Designing a minibinder for pectin acetylesterase

The target is pectin acetylesterase from Mesangiospermae, possibly a single domain of it: MGCNHHRSLPERPCESRKGCSAGGLATFFHCDDLEERLRGTAMVKCMSDAGFFLDVDDISGRNTVRSFFNGVVDFQGVQKNLNKNCSDSTVKSYQCFFPQYALRSIRAPYFILNSAYDVYQFFQNFVPRSSDPRGQWSRCKVALSACNSSQIATLQGLRSAMLMALKPFEGESKVGMFINSCFSHCQSESQDTWFAPNSPRLHDKTIAKLVGDWFFERGAAQEVDCPYPCDSTCHNIIPF

The starting binder, 69 residues long: MSKKKILVVVFFRNLSIVRLIVEEGEPTKFTHKGKDYTVVVEDDEGTVTDADGNNLTDSQVSIETFPLD

Modelled complex:
């Protein structure tokens, strides 16, 4: 979302792009194209919800997320629109599907809304059924209270990988972050998570408040939660 | 006696999730991204079909079920 509230010569309209899940991934790839097309006529700001999918091996050591992306409908459309400046001597072209490598190449202001333990990635990419043939994760997937200490430690790997990828952007005013330690997906698409009195909060700030602070440049707009279990404000998809 | 209630989470290959509560054995319709689907859970196994009757389970969707008490 791009906006300028104070009039200058000439007045600039605001343009924005927001997406959830696959749309959130697409926003990582298309934001700078929109900014470039509108440069000089509008300020562009972008937001991704649940689009920060990590390039990590699953619990069996296979790279299930890469295989999964190769099989996703509309994969060809995503490939041809990748940021062409993302690849270099240290980042391979296939890595540019993943926000952890692509984010460095995005020039437009950007907000990242993500659960540290995204349920889609947890179930489908990190602990798929095919990588847990004995069902050792079955109870943990049904109820978080049934996860043993080893499984919780393993899940912290998702949070750690995400935070490592975001570390270079700490303190950058153009990059906003709401990273909560919940087991959810697409938090911005529910009224219960955006505007309700019991909406998720980080240090007393709702998602809407922090996005607003980032969009209107009202101060620091980066909040990262403590490790699970610590956040009683979560609207988890998986029962506790 | 009321029927057994089950929380269902459907994982679509386009990275989206649908969450709904169903009664065991009762076909339940839902709409997702402009398309209609039917889910039924029997013996804790879920099946998702599209509007044309095609079975999408384990091919185009993955389904998880969580019995509720």
């Amino acid at each position: 979302m791009g906006c300028n509230h104070h009039r200058s010569l000439p007045e600039r309209p605001c343009e924005s792009r927001k997406g959830c899940s696959a749309g959130g991934l697409a926003t990582f790839f298309h934001c700078d194209d929109l900014e470039e097309r509108l440069r000089g006529t509008a300020m562009v700001k972008c937001m991704s919800d649940a689009g920060f999918f990590l390039d990590v091996d699953d619990i069996s050591g296979r790279n299930t997320v890469r295989s999964f992306f190769n099989g996703v409908v509309d994969f060809q459309g995503v490939q041809k629109n990748l940021n062409k400046n993302c690849s270099d001597s240290t980042v391979k072209s296939y890595q540019c599907f993943f926000p952890q490598y692509a984010l460095r190449s995005i020039r437009a202001p950007y907000f990242i809304l993500n659960s540290a333990y995204d349920v889609y990635q947890f179930f489908q990419n990190f602990v798929p059924r095919s990588s847990d043939p004995r069902g050792q994760w079955s109870r943990c997937k049904v109820a978080l209270s049934a996860c043993n200490s080893s499984q919780i430690a393993t899940l912290q790997g998702l949070r750690s990988a995400m935070l490592m990828a975001l570390k270079p952007f700490e303190g950058e005013s153009k990059v906003g972050m709401f990273i909560n330690s919940c087991f959810s997906h697409c938090q911005s698409e529910s009224q219960d998570t955006w505007f309700a009195p019991n909406s998720p909060r980080l240090h007393d700030k709702t998602i809407a408040k922090l996005v607003g602070d980032w969009f209107f440049e009202r101060g620091a707009a980066q909040e990262v939660d403590c490790p699970y279990p610590c956040d009683s404000t979560c609207h988890n998809i998986i029962p506790f | 006696m009321s029927k057994k209630k089950i929380l269902v989470v459907v994982f679509f290959r386009n990275l989206s999730i649908v969450r709904l509560i169903v009664e065991e054995g009762e076909p339940t319709k839902f709409t997702h991204k402009g398309k209609d689907y039917t889910v039924v859970v029997e013996d804790d196994e879920g099946t998702v079909t599209d509007a044309d009757g095609n079975n999408l389970t384990d091919s185009q969707v993955s389904i998880e079920t969580f019995p509720l008490d």

Every structure and outcome here comes from computational prediction and scoring of the interface, not from measurement.

1. Binder F66, on strand 6, rests against target F123, V142, I238 and P239. What does F66H do? It scores above the start and becomes the working design. H66 hydrogen-bonds to target S138 and touches K141 and V142, so a polar ring may suit this partly polar patch. Contacts shift elsewhere too: binder L7 and V9 gain target V142 and F123, while binder E64 loses its salt bridge with target R129.

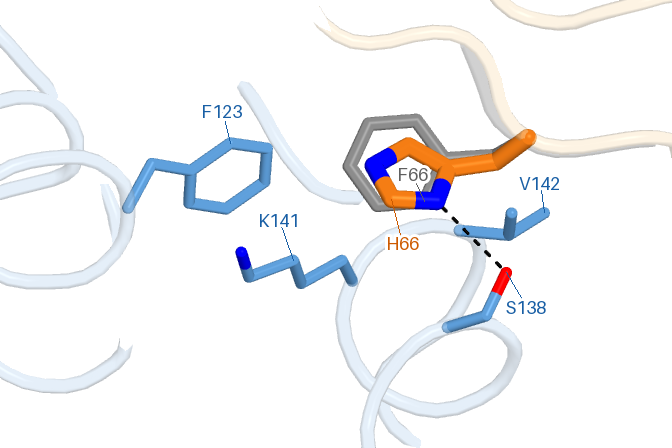
F66H, with the old binder laid onto the new pose: the old side chain is gray, the new one orange, and target F123, S138, K141 and V142 blue. Only one of the repeated predictions is pictured each time, with dashes for its possible hydrogen bonds; the description keeps to bonds found in a majority of the models.

2. On strand 2, binder S16 only grazes target S21, Y120 and H185. How does S16W fare? The modelled interface deteriorates. The tryptophan reaches target C20, C186 and E189, but binder R19 stops lying against target I237 and P239, and binder E64 loses a hydrogen bond to target Q124. The bulk probably disturbs how the binder sits.

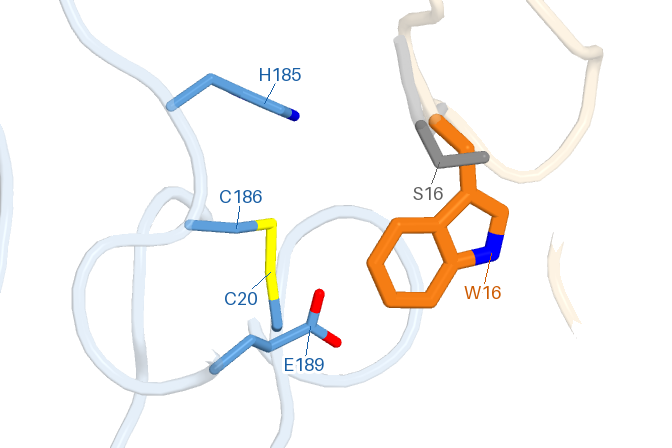
S16W beside target C20, H185, C186 and E189.

3. Binder I17 contacts target V119, Y120 and H185. Binder E64 touches target F123 and bonds with Q124 and K141, while binder H66 bonds with target S138. What follows from I17L, E64Y and H66Y together? The variant scores below the working design. L17 touches target H185 and I237, Y64 hydrogen-bonds to R129 and K141, and Y66 to the K141 backbone. Losing the K141 salt bridge and the S138 and Q124 bonds may outweigh these gains, though no single mutation can be blamed.

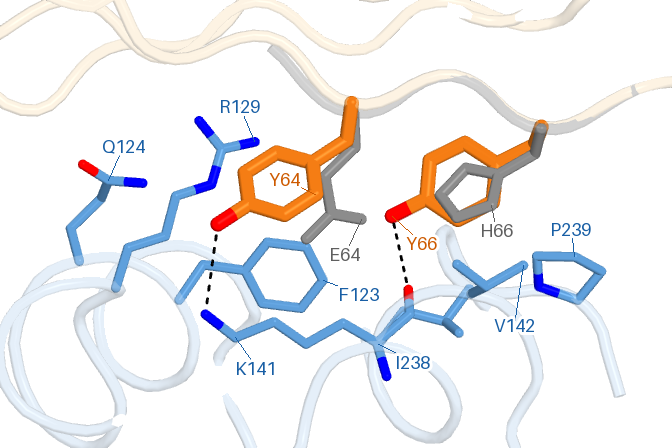
E64Y and H66Y near target F123, Q124, R129, K141 and V142, with the old binder laid onto the new pose.

4. Binder R19, on strand 2, hydrogen-bonds to the backbone of target I237 and lies along I237 and P239. What is the effect of R19M? The score falls far below that of the working design, and the binder cannot be placed reliably. Methionine is also long and flexible, but it lacks arginine's hydrogen-bond donors, which may anchor the binder to this target loop.

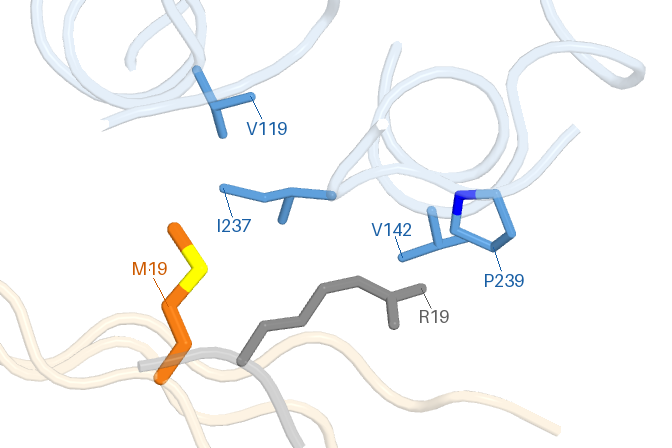
R19M with target V119, V142, I237 and P239.

5. Binder S16 has only glancing contact with target S21, Y120 and H185. What happens with S16I? The modelled interface deteriorates sharply, leaving no trustworthy arrangement of the two chains. Taken with the tryptophan result, this suggests that the position tolerates larger hydrophobic side chains poorly.

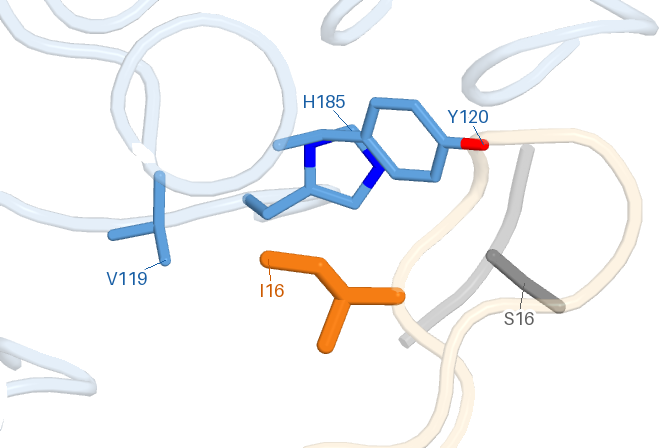
S16I near target V119, Y120 and H185, with the variant laid onto the earlier design's pose.

6. In the binder's tail, L68 touches target V142. How does L68F compare? It scores about level, and the working design keeps its leucine. The ring meets the same valine and finds no further partner, so the added size seems to offer little. Binder E64 also loses its hydrogen bond to target Q124.

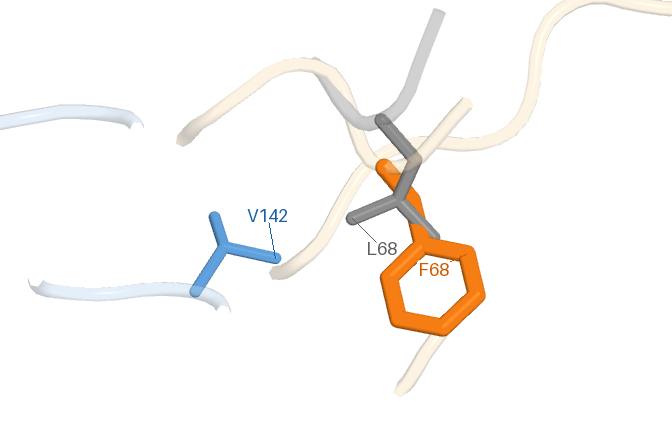
L68F next to target V142.

7. Binder F12, on strand 1, just brushes target Y120. Where does F12L leave the design? It scores below the working design. L12 makes a backbone hydrogen bond to target Y120, but the bonds from binder N14 to target A22 and from binder E64 to target Q124 disappear. The phenylalanine may help indirectly, by supporting the binder's local shape.

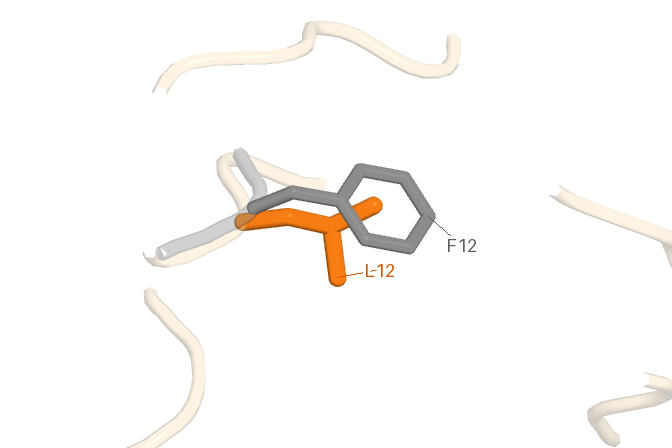
F12L, with no target residue close enough to be drawn.

8. Binder F11, also on strand 1, nestles against target Y120, F123 and Q124. What comes of F11H? The variant scores far below the working design, and its position on the target becomes uncertain. Histidine is smaller and more polar, and is probably a poor substitute for a hydrophobic ring beside two aromatic residues on a target helix.

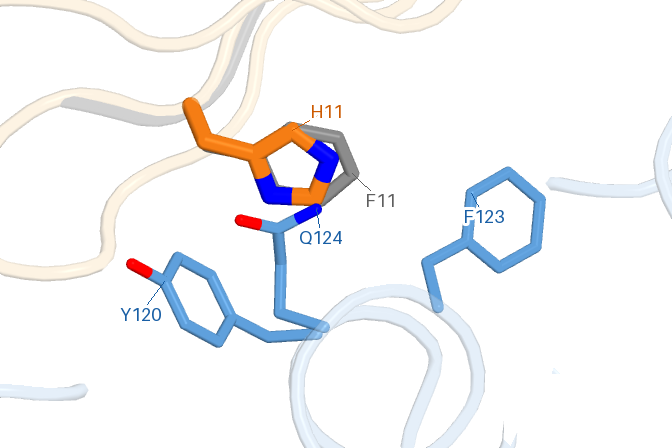
F11H by target Y120, F123 and Q124, with the variant laid onto the earlier design's pose.

9. On strand 6, binder T65 makes faint contact with target R129. What does T65E change? The modelled interface improves, and the mutation joins F66H in the working design. E65 forms a salt bridge with that arginine. Glutamate's longer reach and negative charge are the likely reason, as no other contact is gained or lost.

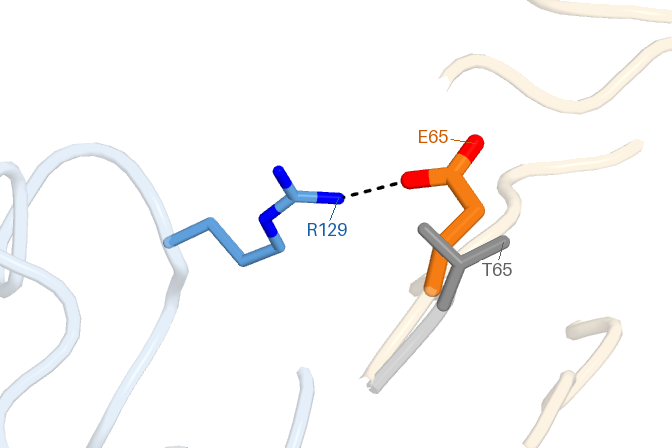
T65E with target R129.

10. Binder L15, on strand 2, sits among target S21, A22, F53, F68 and Y120, and its backbone hydrogen-bonds to S21 and H185. How does L15V score? It comes in below the working design. V15 keeps all the same partners, so their identity does not explain the drop. The shorter side chain may fill this largely aromatic pocket less snugly.

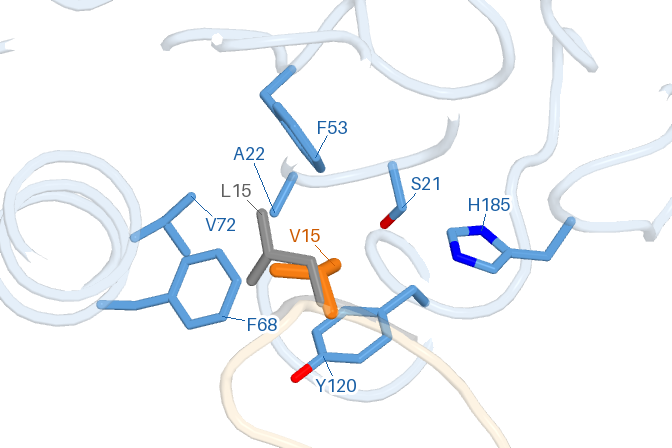
L15V among target S21, A22, F53, F68, Y120 and H185.

11. In the loop between binder strands 1 and 2, N14 makes a backbone-to-backbone hydrogen bond with target A22. What results from N14L? The modelled interface deteriorates. L14 keeps the bond and also leans against the alanine, but binder R19 no longer lies along target I237. Asparagine readily adopts turn conformations, so leucine may suit the loop less well.

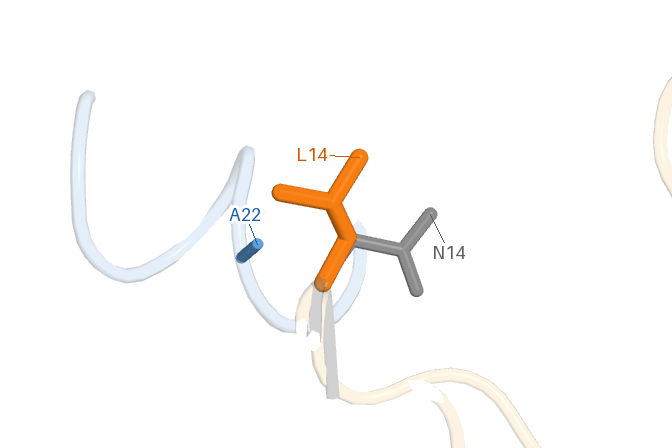
N14L beside target A22.

12. Binder L7, on strand 1, touches target V142, while binder N14 bonds to the backbone of target A22 and binder I17 contacts target V119, Y120 and H185. What do L7F, N14D and I17L do together? The variant scores above the working design, and all three are carried forward. F7 spans target F123, V142 and P239, D14 keeps the backbone bond, and L17 trades target V119 for I237. Binder L68 gains target F240, and binder K33 loses a salt bridge with target E189. Fuller hydrophobic packing could explain the gain, but the credit cannot be divided, and I17L also belonged to the lower-scoring combination in round 3.

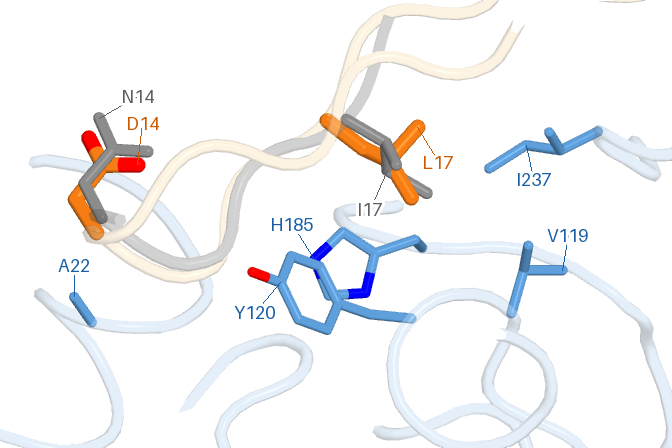
I17L and N14D with target A22, V119, Y120, H185 and I237.

13. Binder D14 now holds the backbone bond to target A22. What does D14M bring? The score drops far below that of the working design. The binder adopts a different pose, in which M14 has no consistent contact with the target. As with leucine, a hydrophobic side chain may fail to support the loop shape that presents this backbone.

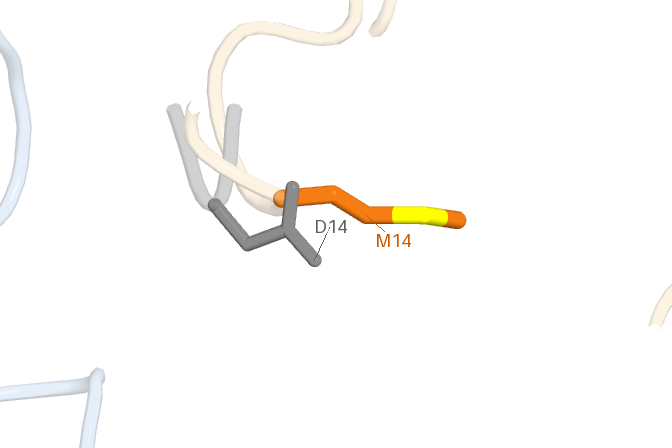
D14M, with the old binder laid onto the new pose and no target residue near enough to be drawn.

14. Binder S62, on strand 6, hydrogen-bonds to target Q124. How does S62T compare? The modelled interface is essentially unchanged in score, and the serine stays. T62 rests against the glutamine without the hydrogen bond, so either that bond contributes little or the new contact offsets its loss.

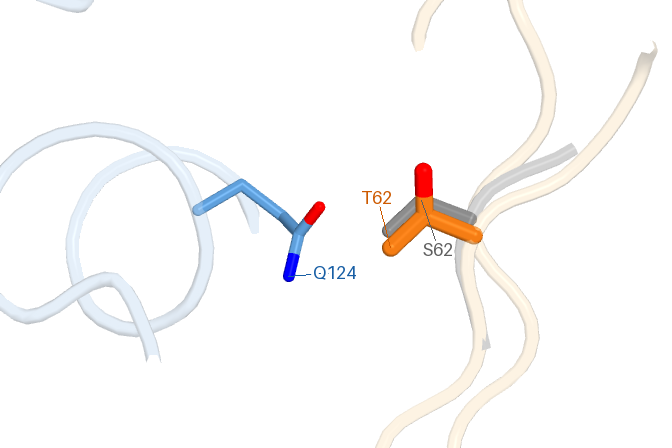
S62T next to target Q124.

15. Binder D14 bonds to the backbone of target A22, binder K33 sits in a loop with no regular partner, and binder L68 touches target V142 and F240. What is the outcome of D14N, K33Y and L68Q? The modelled interface deteriorates greatly. N14 keeps the backbone bond and Y33 hydrogen-bonds to target E189, but Q68 retains only target V142. Binder F7 and L17 also lose target P239 and I237, although L17 gains V119. Reduced contact with the target's I237–F240 loop is a plausible cause, but these mutations are not separated.

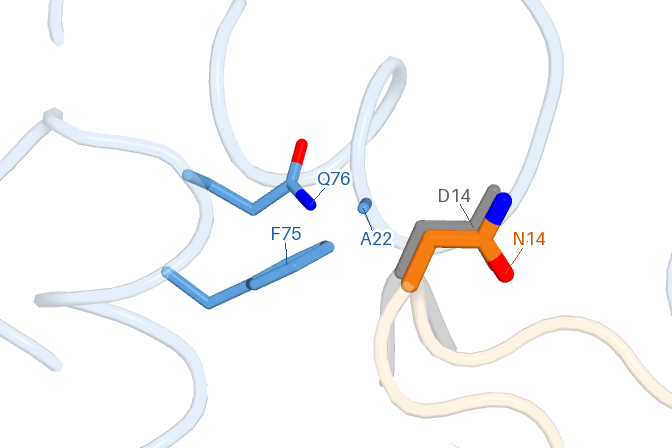
D14N near target A22, F75 and Q76.

16. Binder L15 occupies the pocket formed by target S21, A22, F53, F68 and Y120. What happens with L15M? It scores about the same as the working design, which keeps the leucine. M15 preserves the backbone bonds and also reaches target L25 and F69. Leucine may already fill the pocket adequately, whereas the shorter valine may not.

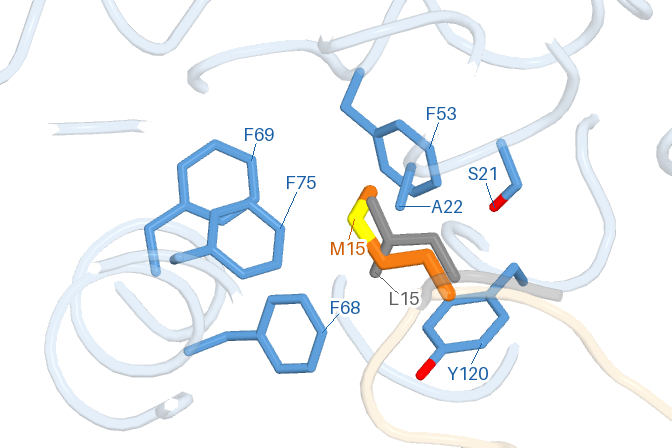
L15M among target S21, A22, F53, F68, F69 and Y120.

17. Binder K33 has no lasting contact with the target. What does K33N do? The score holds roughly steady, and the mutation is not kept. N33 finds no lasting partner either, which suggests that this loop position contributes little in the current pose.

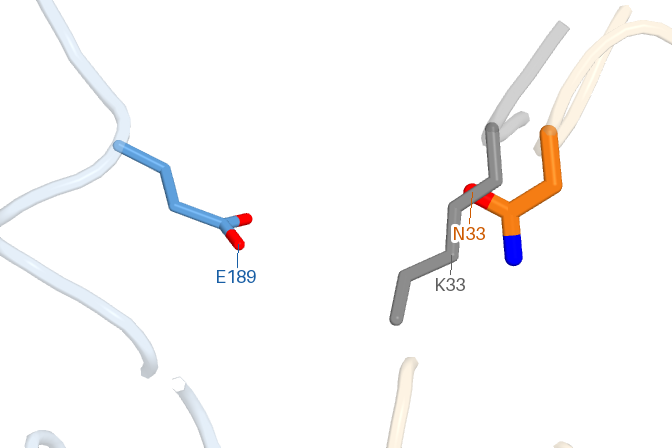
K33N with target E189.

18. The backbone of binder D14 hydrogen-bonds to that of target A22. How does D14P fare? It scores far below the working design. The pose changes, and P14 does not consistently touch the target. Proline restricts the backbone and lacks an amide hydrogen, either of which could upset a loop that also seems to tolerate leucine and methionine poorly.

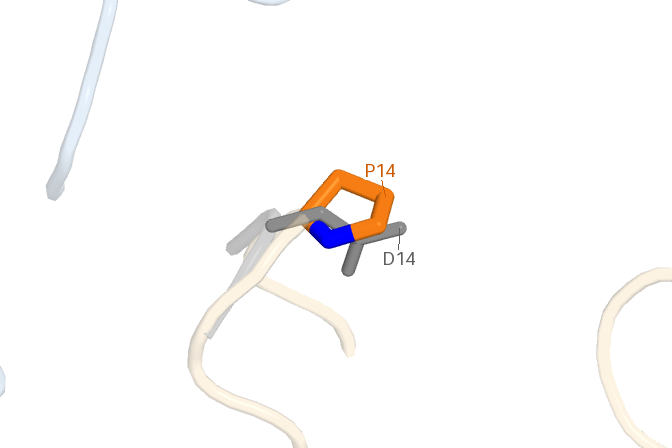
D14P, with the old binder laid onto the new pose and no target residue within drawing range.

The best design comes from round 12 and carries L7F, N14D, I17L, T65E and F66H. It scores far above the start, and its interface is predicted with confidence.

Its sequence: MSKKKIFVVVFFRDLSLVRLIVEEGEPTKFTHKGKDYTVVVEDDEGTVTDADGNNLTDSQVSIEEHPLD

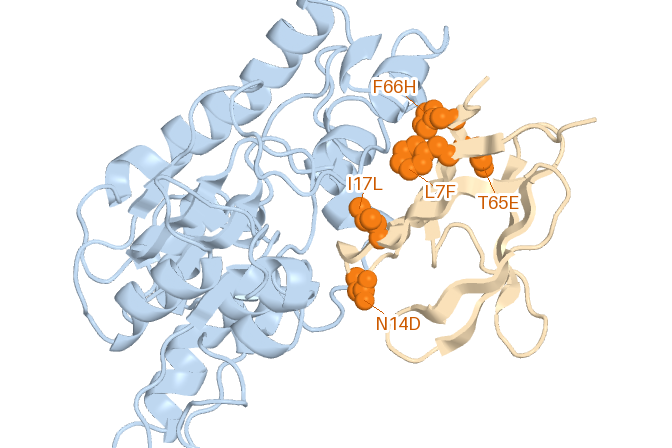
The whole final complex, with the target pale blue, the binder pale orange and the side chains that differ from the start as orange spheres.

Against this target, the predictions favor a hydrophobic center. Binder position 11 does best with phenylalanine against target Y120 and F123. Position 15 takes leucine or methionine in the pocket by target F53 and F68, with its backbone bonded to target S21 and H185. Binder F7, L17 and L68 extend the packing onto the target's I237–F240 loop, though none is shown to help on its own.

Around that center, the predictions favor well-matched polar groups: binder R19 at the backbone of target I237, binder E65 opposite target R129, and binder H66 at target S138. Binder E64 pairs with target K141 and Q124 in the best design. Position 14, whose backbone meets target A22, appears to need a small polar residue, with aspartate in the best design. Serine is preferred at 16 and phenylalanine at 12, despite little side-chain contact with the target, while the single mutations tried at 33, 62 and 68 make little difference.

The changes to avoid in the binder, by these predictions, are histidine at 11, leucine at 12, leucine, methionine or proline at 14, valine at 15, larger hydrophobic residues at 16 and methionine at 19. A new contact is no guarantee of tighter predicted binding, particularly when established contacts are lost along with it.